The target is a hydrogenase maturation protease from Ectothiorhodospira.

Target sequence: MGVLVIGIGSPFGEDTLGWEAVETLPPISGVNTLTLDRPGAGLIEAMKEQHSVILVDAMDAGGPPGAVHALSMDDLVHPDTTVSSHNLGVVGALALGKAMGVLPPTVHIIGIQMGSTPMPDEIRKSALARIHQQIRDWIS

Starting antibody Fv, numbered sequentially along each chain: VH: QVQLQQPGAELVKPGASVKLSCKASGYTFTSHFMHWVKQRPGRGLEWIGRIYPLYGVTAYNEKFKSKATLQVDKPSSTAYMQLSSLTSEDSAVYYCARRNVPPTHGLDYWGQGTTLTVSS VL: QAVVTQESALTTSPGETVTLTCRSSTGAITILHYANWVQEKPDHLFTGLIGGNNIRFPGVPARFSGSLIGDKAALTITGGQTEDEAIYFCALYQNNVMVFGGGTKLTVL

Here is the predicted structure of the unmutated complex.
């Protein structure tokens, strides 16, 4: 059974981190990767017929810039968590997919905490390394 | 305007190494992956590998893992490919090509190529 | 490793529509492959045309369009012109590996 890792981002500012994480991920047997430009409902189409999906996206969870959060669907739909829901595209699309009954059996989310200023290269590199390790941990 | 400048030709002896250059201009060098491609007559195009200049992270075609090493020099906006243990099979035109950002991922701008001749 | 197959040669006439195809030995070409198309003209002049299966690069004439049709990627030239005579390569990029097709020589008579 395969795993699809989806990096979500845009060309603006620091919103490329999800793309960078996926594009720098060393090859893993049984793992496909995909990068999407803020897909909205297109995220549901990309996830259809997949067994396991890992989403990587920039988020505002109230932590220090570069912090990496390993999240589940429950983390996103319960607003009392430390997880911010400010990334409406991902949350809205996931909620719609769940309501339609078309989400994969397994959905993992990795959030990368954004800051108001460009992240220093060393912090960014460390965040990418932690994201890669989390992906490997979930796959093994 | 985006430009990728490559030397036109290199002549080297068998068994030697060579370092091919690709100087980028007209865009932020660290924002795009750089790919390297080999072309021999009748053989079409062979993908060698790519490098992400910001971090120096590479991926290679398995055929070229022991042949090619990709590097960048960020201050000069220059990508490099070193080819080792040269043989006549390495005589070819070598291109650098920039990959556009997601969602396109295509090779949008190409260098004019360096013709490498490995003379026995 | 995947083998990417293209027509070796196609002939068209000015004003006609022609479609070049690209097929993978590993199965259907999907959004995971980011099919891209590159034009080679004489003296090794390479120009990117299409990426992301269907997205034209800036400056590429509107007569060029990319699509996924069935299991294949396709490049359609609507109303071909004499300057479109060239070799066209498709490439698939998946999981940090890019594979080129063998190229299609398009002749415009």
């Amino acid at each position: 059974m395969g795993v699809l890792v989806i990096g979500i981002g845009s060309p603006f500012g620091e919103d490329t981190l999800g793309w960078e994480a996926v594009e720098t991920l060393p090859p893993i047997s049984g793992v496909n990767t995909l990068t999407l430009d803020r897909p909205g409902a297109g995220l549901i189409e990309a996830m259809k017929e997949q067994h396991s999906v890992i989403l990587v996206d920039a988020m505002d969870a109230g932590g220090p810039p570069g912090a990496v959060h390993a999240l589940s669907m429950d983390d996103l739909v319960h607003p009392d968590t430390t997880v911010s829901s400010h990334n409406l595209g991902v949350v809205g699309a996931l909620a719609l997919g769940k309501a339609m009954g078309v989400l994969p059996p397994t959905v993992h989310i990795i959030g990368i905490q954004m800051g108001s200023t460009p992240m220093p290269d060393e912090i960014r590199k460390s965040a990418l390394a932690r994201i890669h390790q989390q992906i490997r941990d979930w796959i093994s | 305007q985006v430009q990728l400048q490559q030397p036109g030709a290199e002549l080297v002896k068998p068994g030697a190494s060579v370092k091919l250059s690709c100087k980028a201009s007209g865009y932020t060098f660290t924002s795009h992956f750089m790919h390297w491609v080999k072309q021999r007559p009748g053989r079409g195009l062979e993908w060698i590998g790519r490098i992400y200049p910001l971090y120096g992270v590479t991926a290679y075609n398995e055929k070229f893992k022991s042949k090619a090493t990709l590097q960048v020099d960020k201050p000069s906006s220059t990508a490099y490919m070193q080819l080792s243990s040269l043989t006549s099979e390495d005589s070819a035109v070598y291109y650098c090509a920039r990959r556009n950002v997601p969602p396109t991922h295509g090779l949008d701008y190409w260098g004019q190529g360096t013709t490498l001749t490995v003379s026995s | 490793q995947a083998v990417v197959t293209q027509e070796s040669a196609l002939t068209t006439s000015p004003g006609e529509t022609v479609t070049l195809t690209c097929r993978s030995s590993t199965g259907a070409i999907t959004i995971l492959h980011y099919a891209n198309w590159v034009q080679e003209k004489p003296d090794h002049l390479f120009t990117g045309l299409i990426g992301g299966n269907n997205i034209r690069f800036p400056g590429v004439p509107a007569r060029f369009s990319g699509s996924l049709i069935g299991d294949k990627a396709a490049l359609t030239i609507t109303g071909g012109q004499t300057e479109d005579e060239a070799i066209y390569f498709c490439a698939l990029y998946q999981n940090n590996v890019m594979v080129f097709g063998g190229g299609t020589k398009l002749t415009v008579l």

Every structure and binding outcome here is predicted, not measured.

Q: Light Leu32 rests against target Asn32 and Leu34, while light Tyr34 touches target Leu34 and hydrogen-bonds to Thr35. Is the light Leu32→Asp/Tyr34→Arg design predicted to bind less well than the starting sequence?

A: Yes, less well, so the start remains the parent sequence. No reliable pose emerges. Two charged side chains probably suit the hydrophobic surface of target Leu34 poorly.

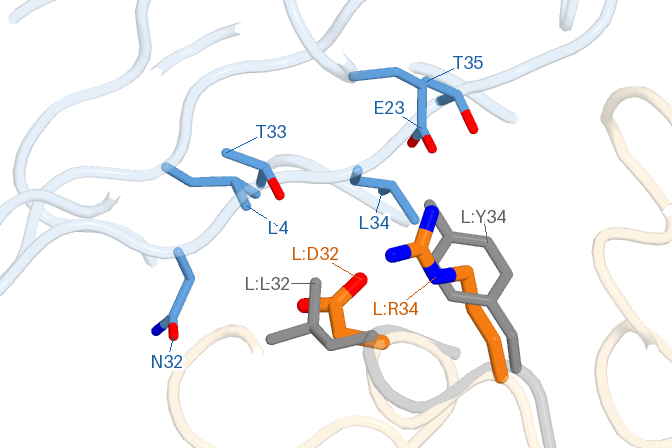
Light Leu32→Asp/Tyr34→Arg overlaid on the parent pose near target Asn32, Leu34 and Thr35, with old side chains gray, new ones orange and target residues blue. Dashes in these pictures mark polar contacts in a single prediction; a bond that most other predictions lack is treated as absent in the text.

Q: Heavy Pro102 contacts target Trp19 and Thr35; light Ile55 makes no lasting contact. What is the net effect of heavy Pro102→Asp/light Ile55→Asn?

A: A large predicted gain in binding, and this becomes the parent sequence. Heavy Asp102 still touches target Trp19, though it lies near the similarly charged Asp37. Heavy Val101 now reaches target Trp19, heavy Pro103 meets target Thr35, and heavy Tyr55 hydrogen-bonds to target Arg124. The loop may settle better, but neither mutation can be credited alone.

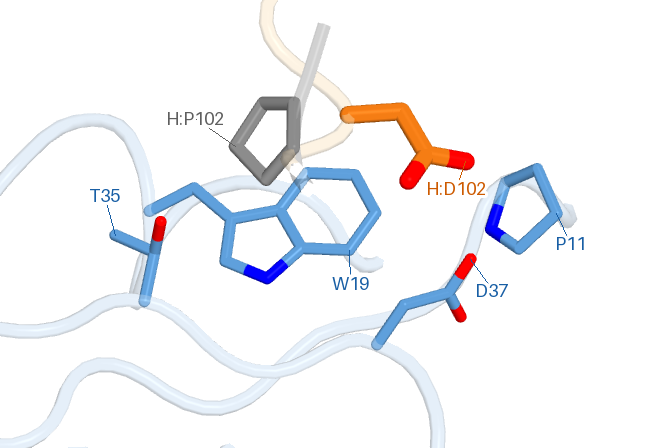
Heavy Pro102→Asp beside target Trp19, Thr35 and Asp37.

Q: In CDR-H3, heavy Asp102 touches target Trp19, and heavy Pro103 covers target Trp19 and Thr35 through Asp37. Does heavy Asp102→Pro/Pro103→Arg leave affinity intact?

A: No, predicted affinity drops sharply, and the parent sequence stays. The binder cannot be placed confidently. Undoing the aspartate and replacing a well-seated proline could both disturb the loop.

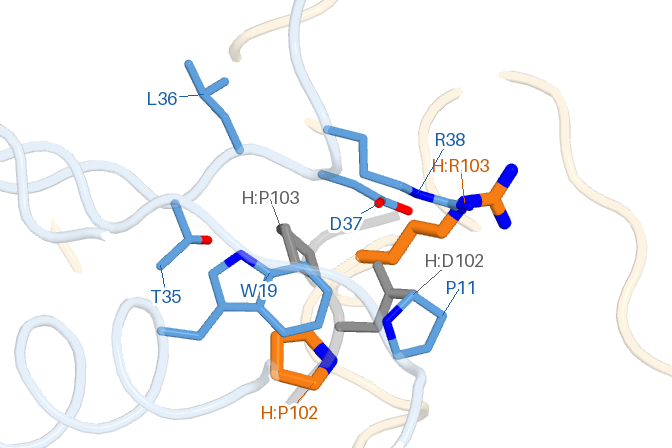
Heavy Asp102→Pro/Pro103→Arg near target Trp19 and Thr35 through Arg38.

Q: Heavy Phe33 leans on target Glu23, and light Ile31 grazes target Leu34 and Ala46. Tighter or looser binding after heavy Phe33→Tyr/light Ile31→Gly?

A: Much looser in the model, so neither is kept. Heavy Tyr33 still meets target Glu23, while light Gly31 has no steady partner. These small contact changes do not explain the loss.

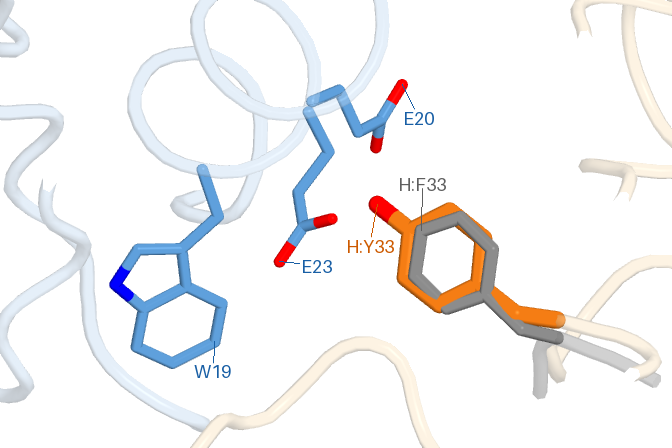
Heavy Phe33→Tyr with target Trp19, Glu20 and Glu23.

Q: Heavy Val101 sits against target Trp19. What does heavy Val101→Gly do to the interaction?

A: It greatly loosens the predicted interaction and is dropped. No dependable pose remains. Glycine likely sacrifices hydrophobic contact with the indole ring and makes CDR-H3 more flexible.

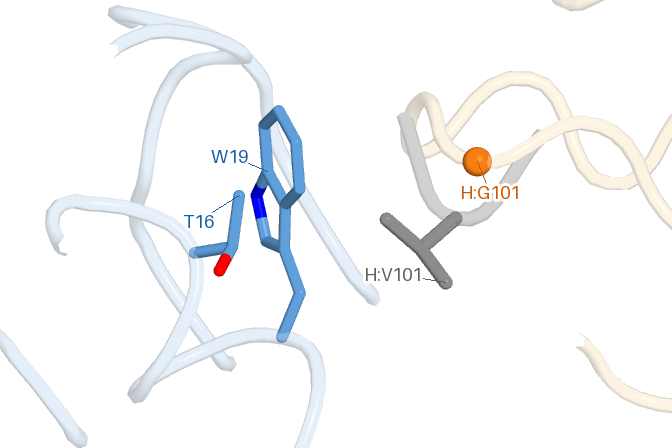
Heavy Val101→Gly beside target Thr16 and Trp19.

Q: Heavy Pro103 bridges target Trp19 and the Thr35–Asp37 strand; light Tyr93 hydrogen-bonds to target Glu23. Does heavy Pro103→His/light Tyr93→Lys improve binding?

A: No, it is a large predicted regression, and the parent sequence stands. The new contacts are uncertain. Losing the compact proline, the tyrosine's hydrogen bond or both may be responsible.

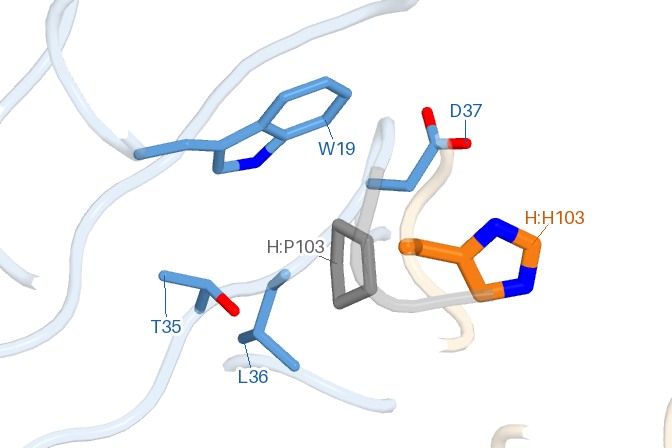
Heavy Pro103→His overlaid on the parent pose near target Trp19 and Thr35 through Asp37.

Q: Heavy Val57 touches target Thr24, and heavy Thr104 touches target Asp37. Does the heavy Val57→Ile/Thr104→Ile design bind less well than the parent sequence?

A: No, it is predicted to bind better, and both mutations carry forward. Heavy Ile57 stays on target Thr24, while heavy Ile104 loses steady contact. Heavy Tyr52 gains a hydrogen bond to target Glu20, as does the heavy Tyr55 backbone to target Lys125. CDR-H2 may fit more snugly, though either mutation could contribute.

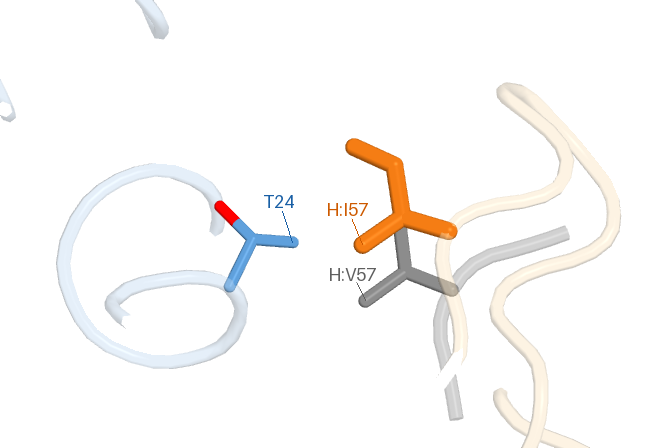
Heavy Val57→Ile beside target Thr24.

Q: Heavy Tyr52 hydrogen-bonds to target Glu20, and heavy Leu54 brushes target Glu20, Asp121 and Arg124. What is the net effect of heavy Tyr52→Asn/Leu54→Glu?

A: A large net loss in computed binding, so both are discarded. The pose is unresolved. Asparagine may be too short to replace tyrosine, and glutamate may be repelled by the nearby carboxylates.

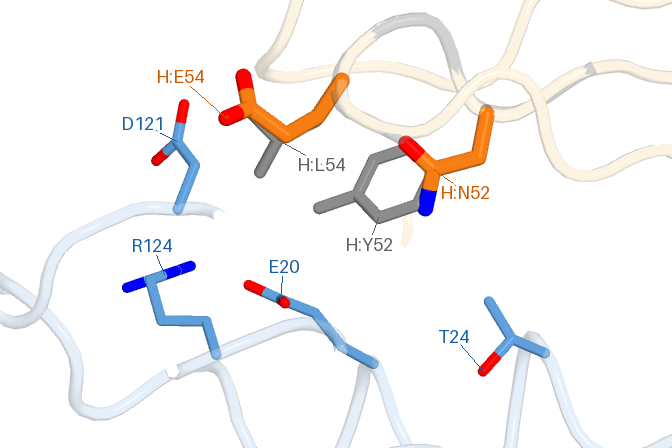
Heavy Tyr52→Asn/Leu54→Glu overlaid on the parent pose near target Glu20, Asp121 and Arg124.

Q: Heavy Tyr55 hydrogen-bonds to target Glu20 and Arg124 and lies against Lys125 and Leu128. Does heavy Tyr55→Phe leave affinity intact?

A: No, modelled affinity falls steeply, and tyrosine stays. No convincing pose is found. Only the hydroxyl is removed, suggesting that its hydrogen bonds anchor this loop.

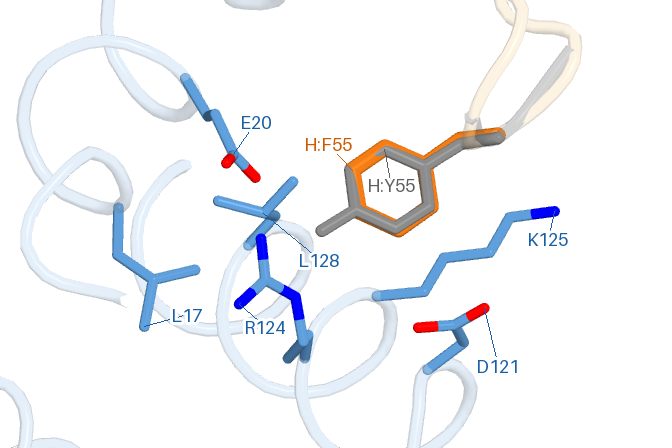
Heavy Tyr55→Phe overlaid on the parent pose near target Glu20, Arg124, Lys125 and Leu128.

Q: Heavy Leu54 only skims target Glu20, Asp121 and Arg124. Tighter or looser binding after heavy Leu54→Arg?

A: Tighter, by prediction, and this becomes the parent sequence. Heavy Arg54 forms salt bridges with target Glu20 and Asp121. These apparently outweigh its closeness to the positive target Arg124.

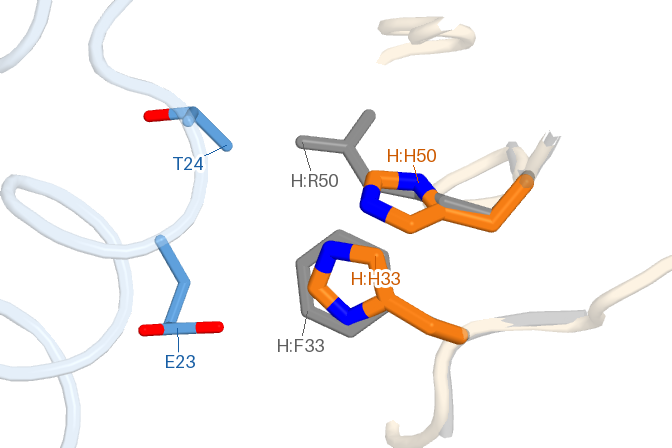
Heavy Phe33→His/Arg50→His, the mutations considered next, overlaid on their parent pose near target Glu23 and Thr24.

Q: Step back to the design tested just before heavy Leu54→Arg, while the parent sequence still has leucine there. Heavy Phe33 contacts target Glu23, whose backbone accepts a hydrogen bond from heavy Arg50. What does heavy Phe33→His/Arg50→His do to the interaction?

A: It is predicted to loosen it greatly, so only heavy Leu54→Arg carries forward from these two designs. The histidine design has no trustworthy pose. Histidine may match neither phenylalanine's packing nor arginine's reach.

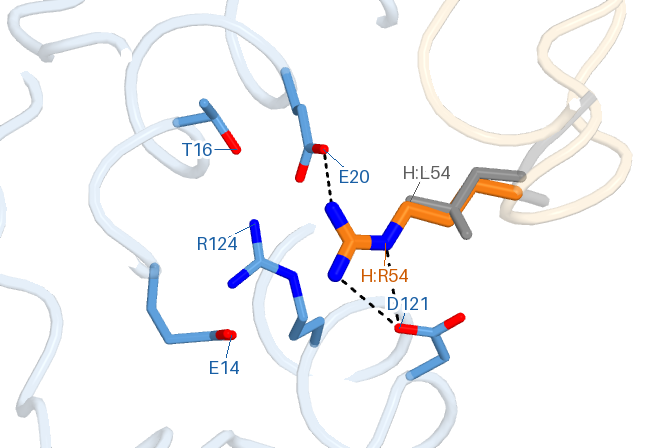
Heavy Leu54→Arg among target Glu20, Asp121 and Arg124.

Q: With heavy Arg54 in place, heavy Tyr55 keeps its bonds to target Glu20 and Arg124 and also touches Asp121. Is heavy Tyr55→Trp an improvement?

A: No, a major predicted regression, and it is not kept. Tryptophan covers the same surface and hydrogen-bonds to target Asp121, but loses the bonds to target Glu20, Arg124 and Lys125. As with phenylalanine, aromatic packing seems insufficient.

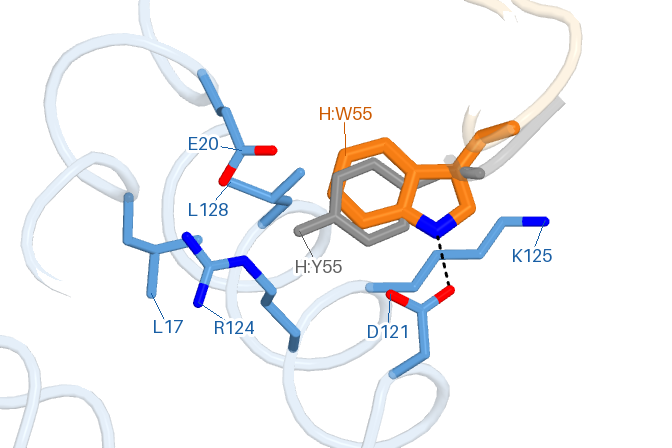
Heavy Tyr55→Trp among target Glu20, Asp121, Arg124 and Lys125.

Q: Heavy Tyr55 links target Glu20 and Arg124; light Asn96 hydrogen-bonds to the target backbone at Val22, Glu23 and Leu25. Does heavy Tyr55→Glu/light Asn96→Arg bind less well than the parent sequence?

A: Yes, far less well in the prediction, and both are dropped. Heavy Glu55 touches only target Lys125 and Leu128, while light Arg96 keeps just the backbone bond to target Leu25. Lost hydrogen bonds at either site could explain this.

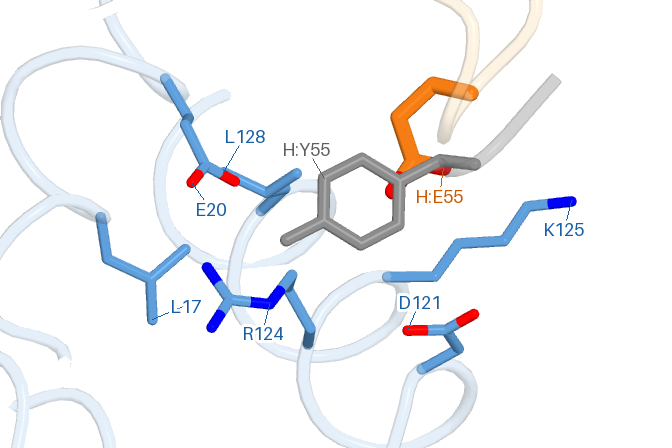
Heavy Tyr55→Glu near target Glu20, Arg124, Lys125 and Leu128.

Q: Heavy Arg54 pairs with target Glu20 and Asp121; light Tyr34 touches target Leu34 and bonds to the Thr35 backbone. What is the net effect of heavy Arg54→Leu/light Tyr34→Phe?

A: A large predicted loss, leaving the parent sequence unchanged. Heavy Leu54 merely grazes target Asp121, and light Phe34 hardly reaches target Thr35. The missing salt bridges probably matter, and the missing hydroxyl may add to the cost.

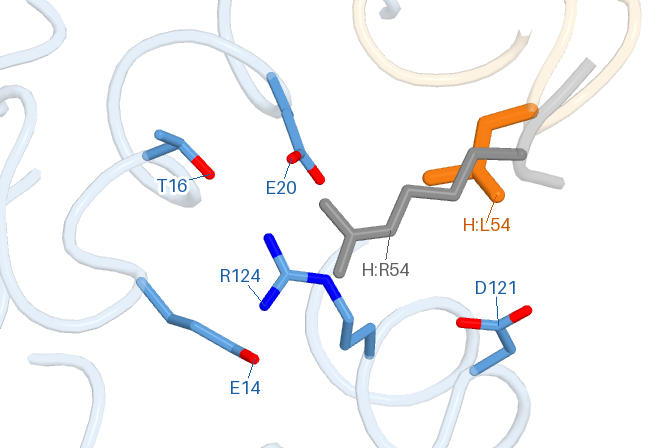
Heavy Arg54→Leu near target Glu20, Asp121 and Arg124.

Q: Heavy Asp102 contacts target Trp19, and light Leu32 contacts target Asn32 and Leu34. Does heavy Asp102→Leu/light Leu32→Asp leave affinity intact?

A: No, expected affinity drops greatly, and neither is retained. Heavy Leu102 touches target Trp19, Thr35 and Asp37, but heavy Pro103 loses much of its packing and light Asp32 makes only glancing contact. A shifted CDR-H3 or a charge beside target Leu34 could be the cause.

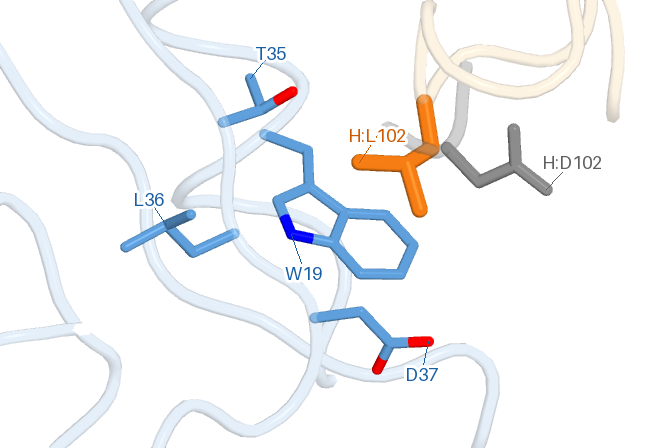
Heavy Asp102→Leu beside target Trp19, Thr35 and Asp37.

The best design carries heavy Leu54→Arg/Val57→Ile/Pro102→Asp/Thr104→Ile and light Ile55→Asn, and is predicted to bind far better than the start.

Final sequence: VH: QVQLQQPGAELVKPGASVKLSCKASGYTFTSHFMHWVKQRPGRGLEWIGRIYPRYGITAYNEKFKSKATLQVDKPSSTAYMQLSSLTSEDSAVYYCARRNVDPIHGLDYWGQGTTLTVSS VL: QAVVTQESALTTSPGETVTLTCRSSTGAITILHYANWVQEKPDHLFTGLIGGNNNRFPGVPARFSGSLIGDKAALTITGGQTEDEAIYFCALYQNNVMVFGGGTKLTVL

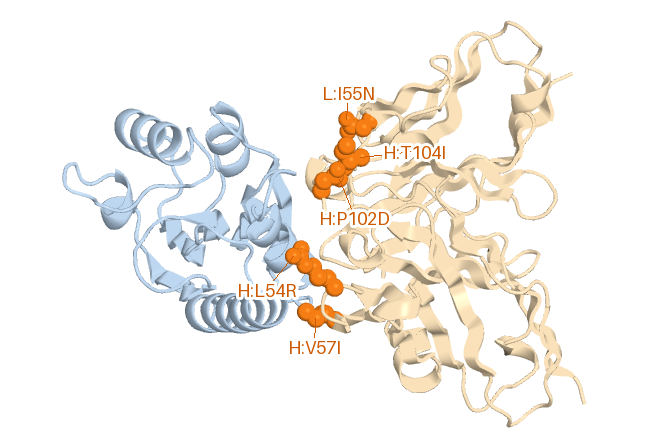
The final complex, with the target pale blue, the binder pale orange and side chains that differ from the start as orange spheres.

Against target Glu20, Asp121 and Arg124, the predictions favor arginine at heavy 54 for salt bridges and tyrosine at heavy 55 for packing and hydrogen bonds. Against target Trp19, they favor hydrophobic heavy Val101 over glycine. Single mutations support these preferences.

Paired mutations give less certain support to heavy Asp102 and Pro103 near target Trp19, heavy Tyr52 at target Glu20, heavy Phe33 and Arg50 at target Glu23, and heavy Ile57 on target Thr24. They also point to light Leu32 and Tyr34 covering target Leu34, with light Asn96 bonding to the target backbone.

The predictions argue against replacing heavy Tyr55, even with another aromatic residue. More tentatively, they disfavor an acid at heavy 54, bulky replacements for heavy Pro103 and charges beside target Leu34.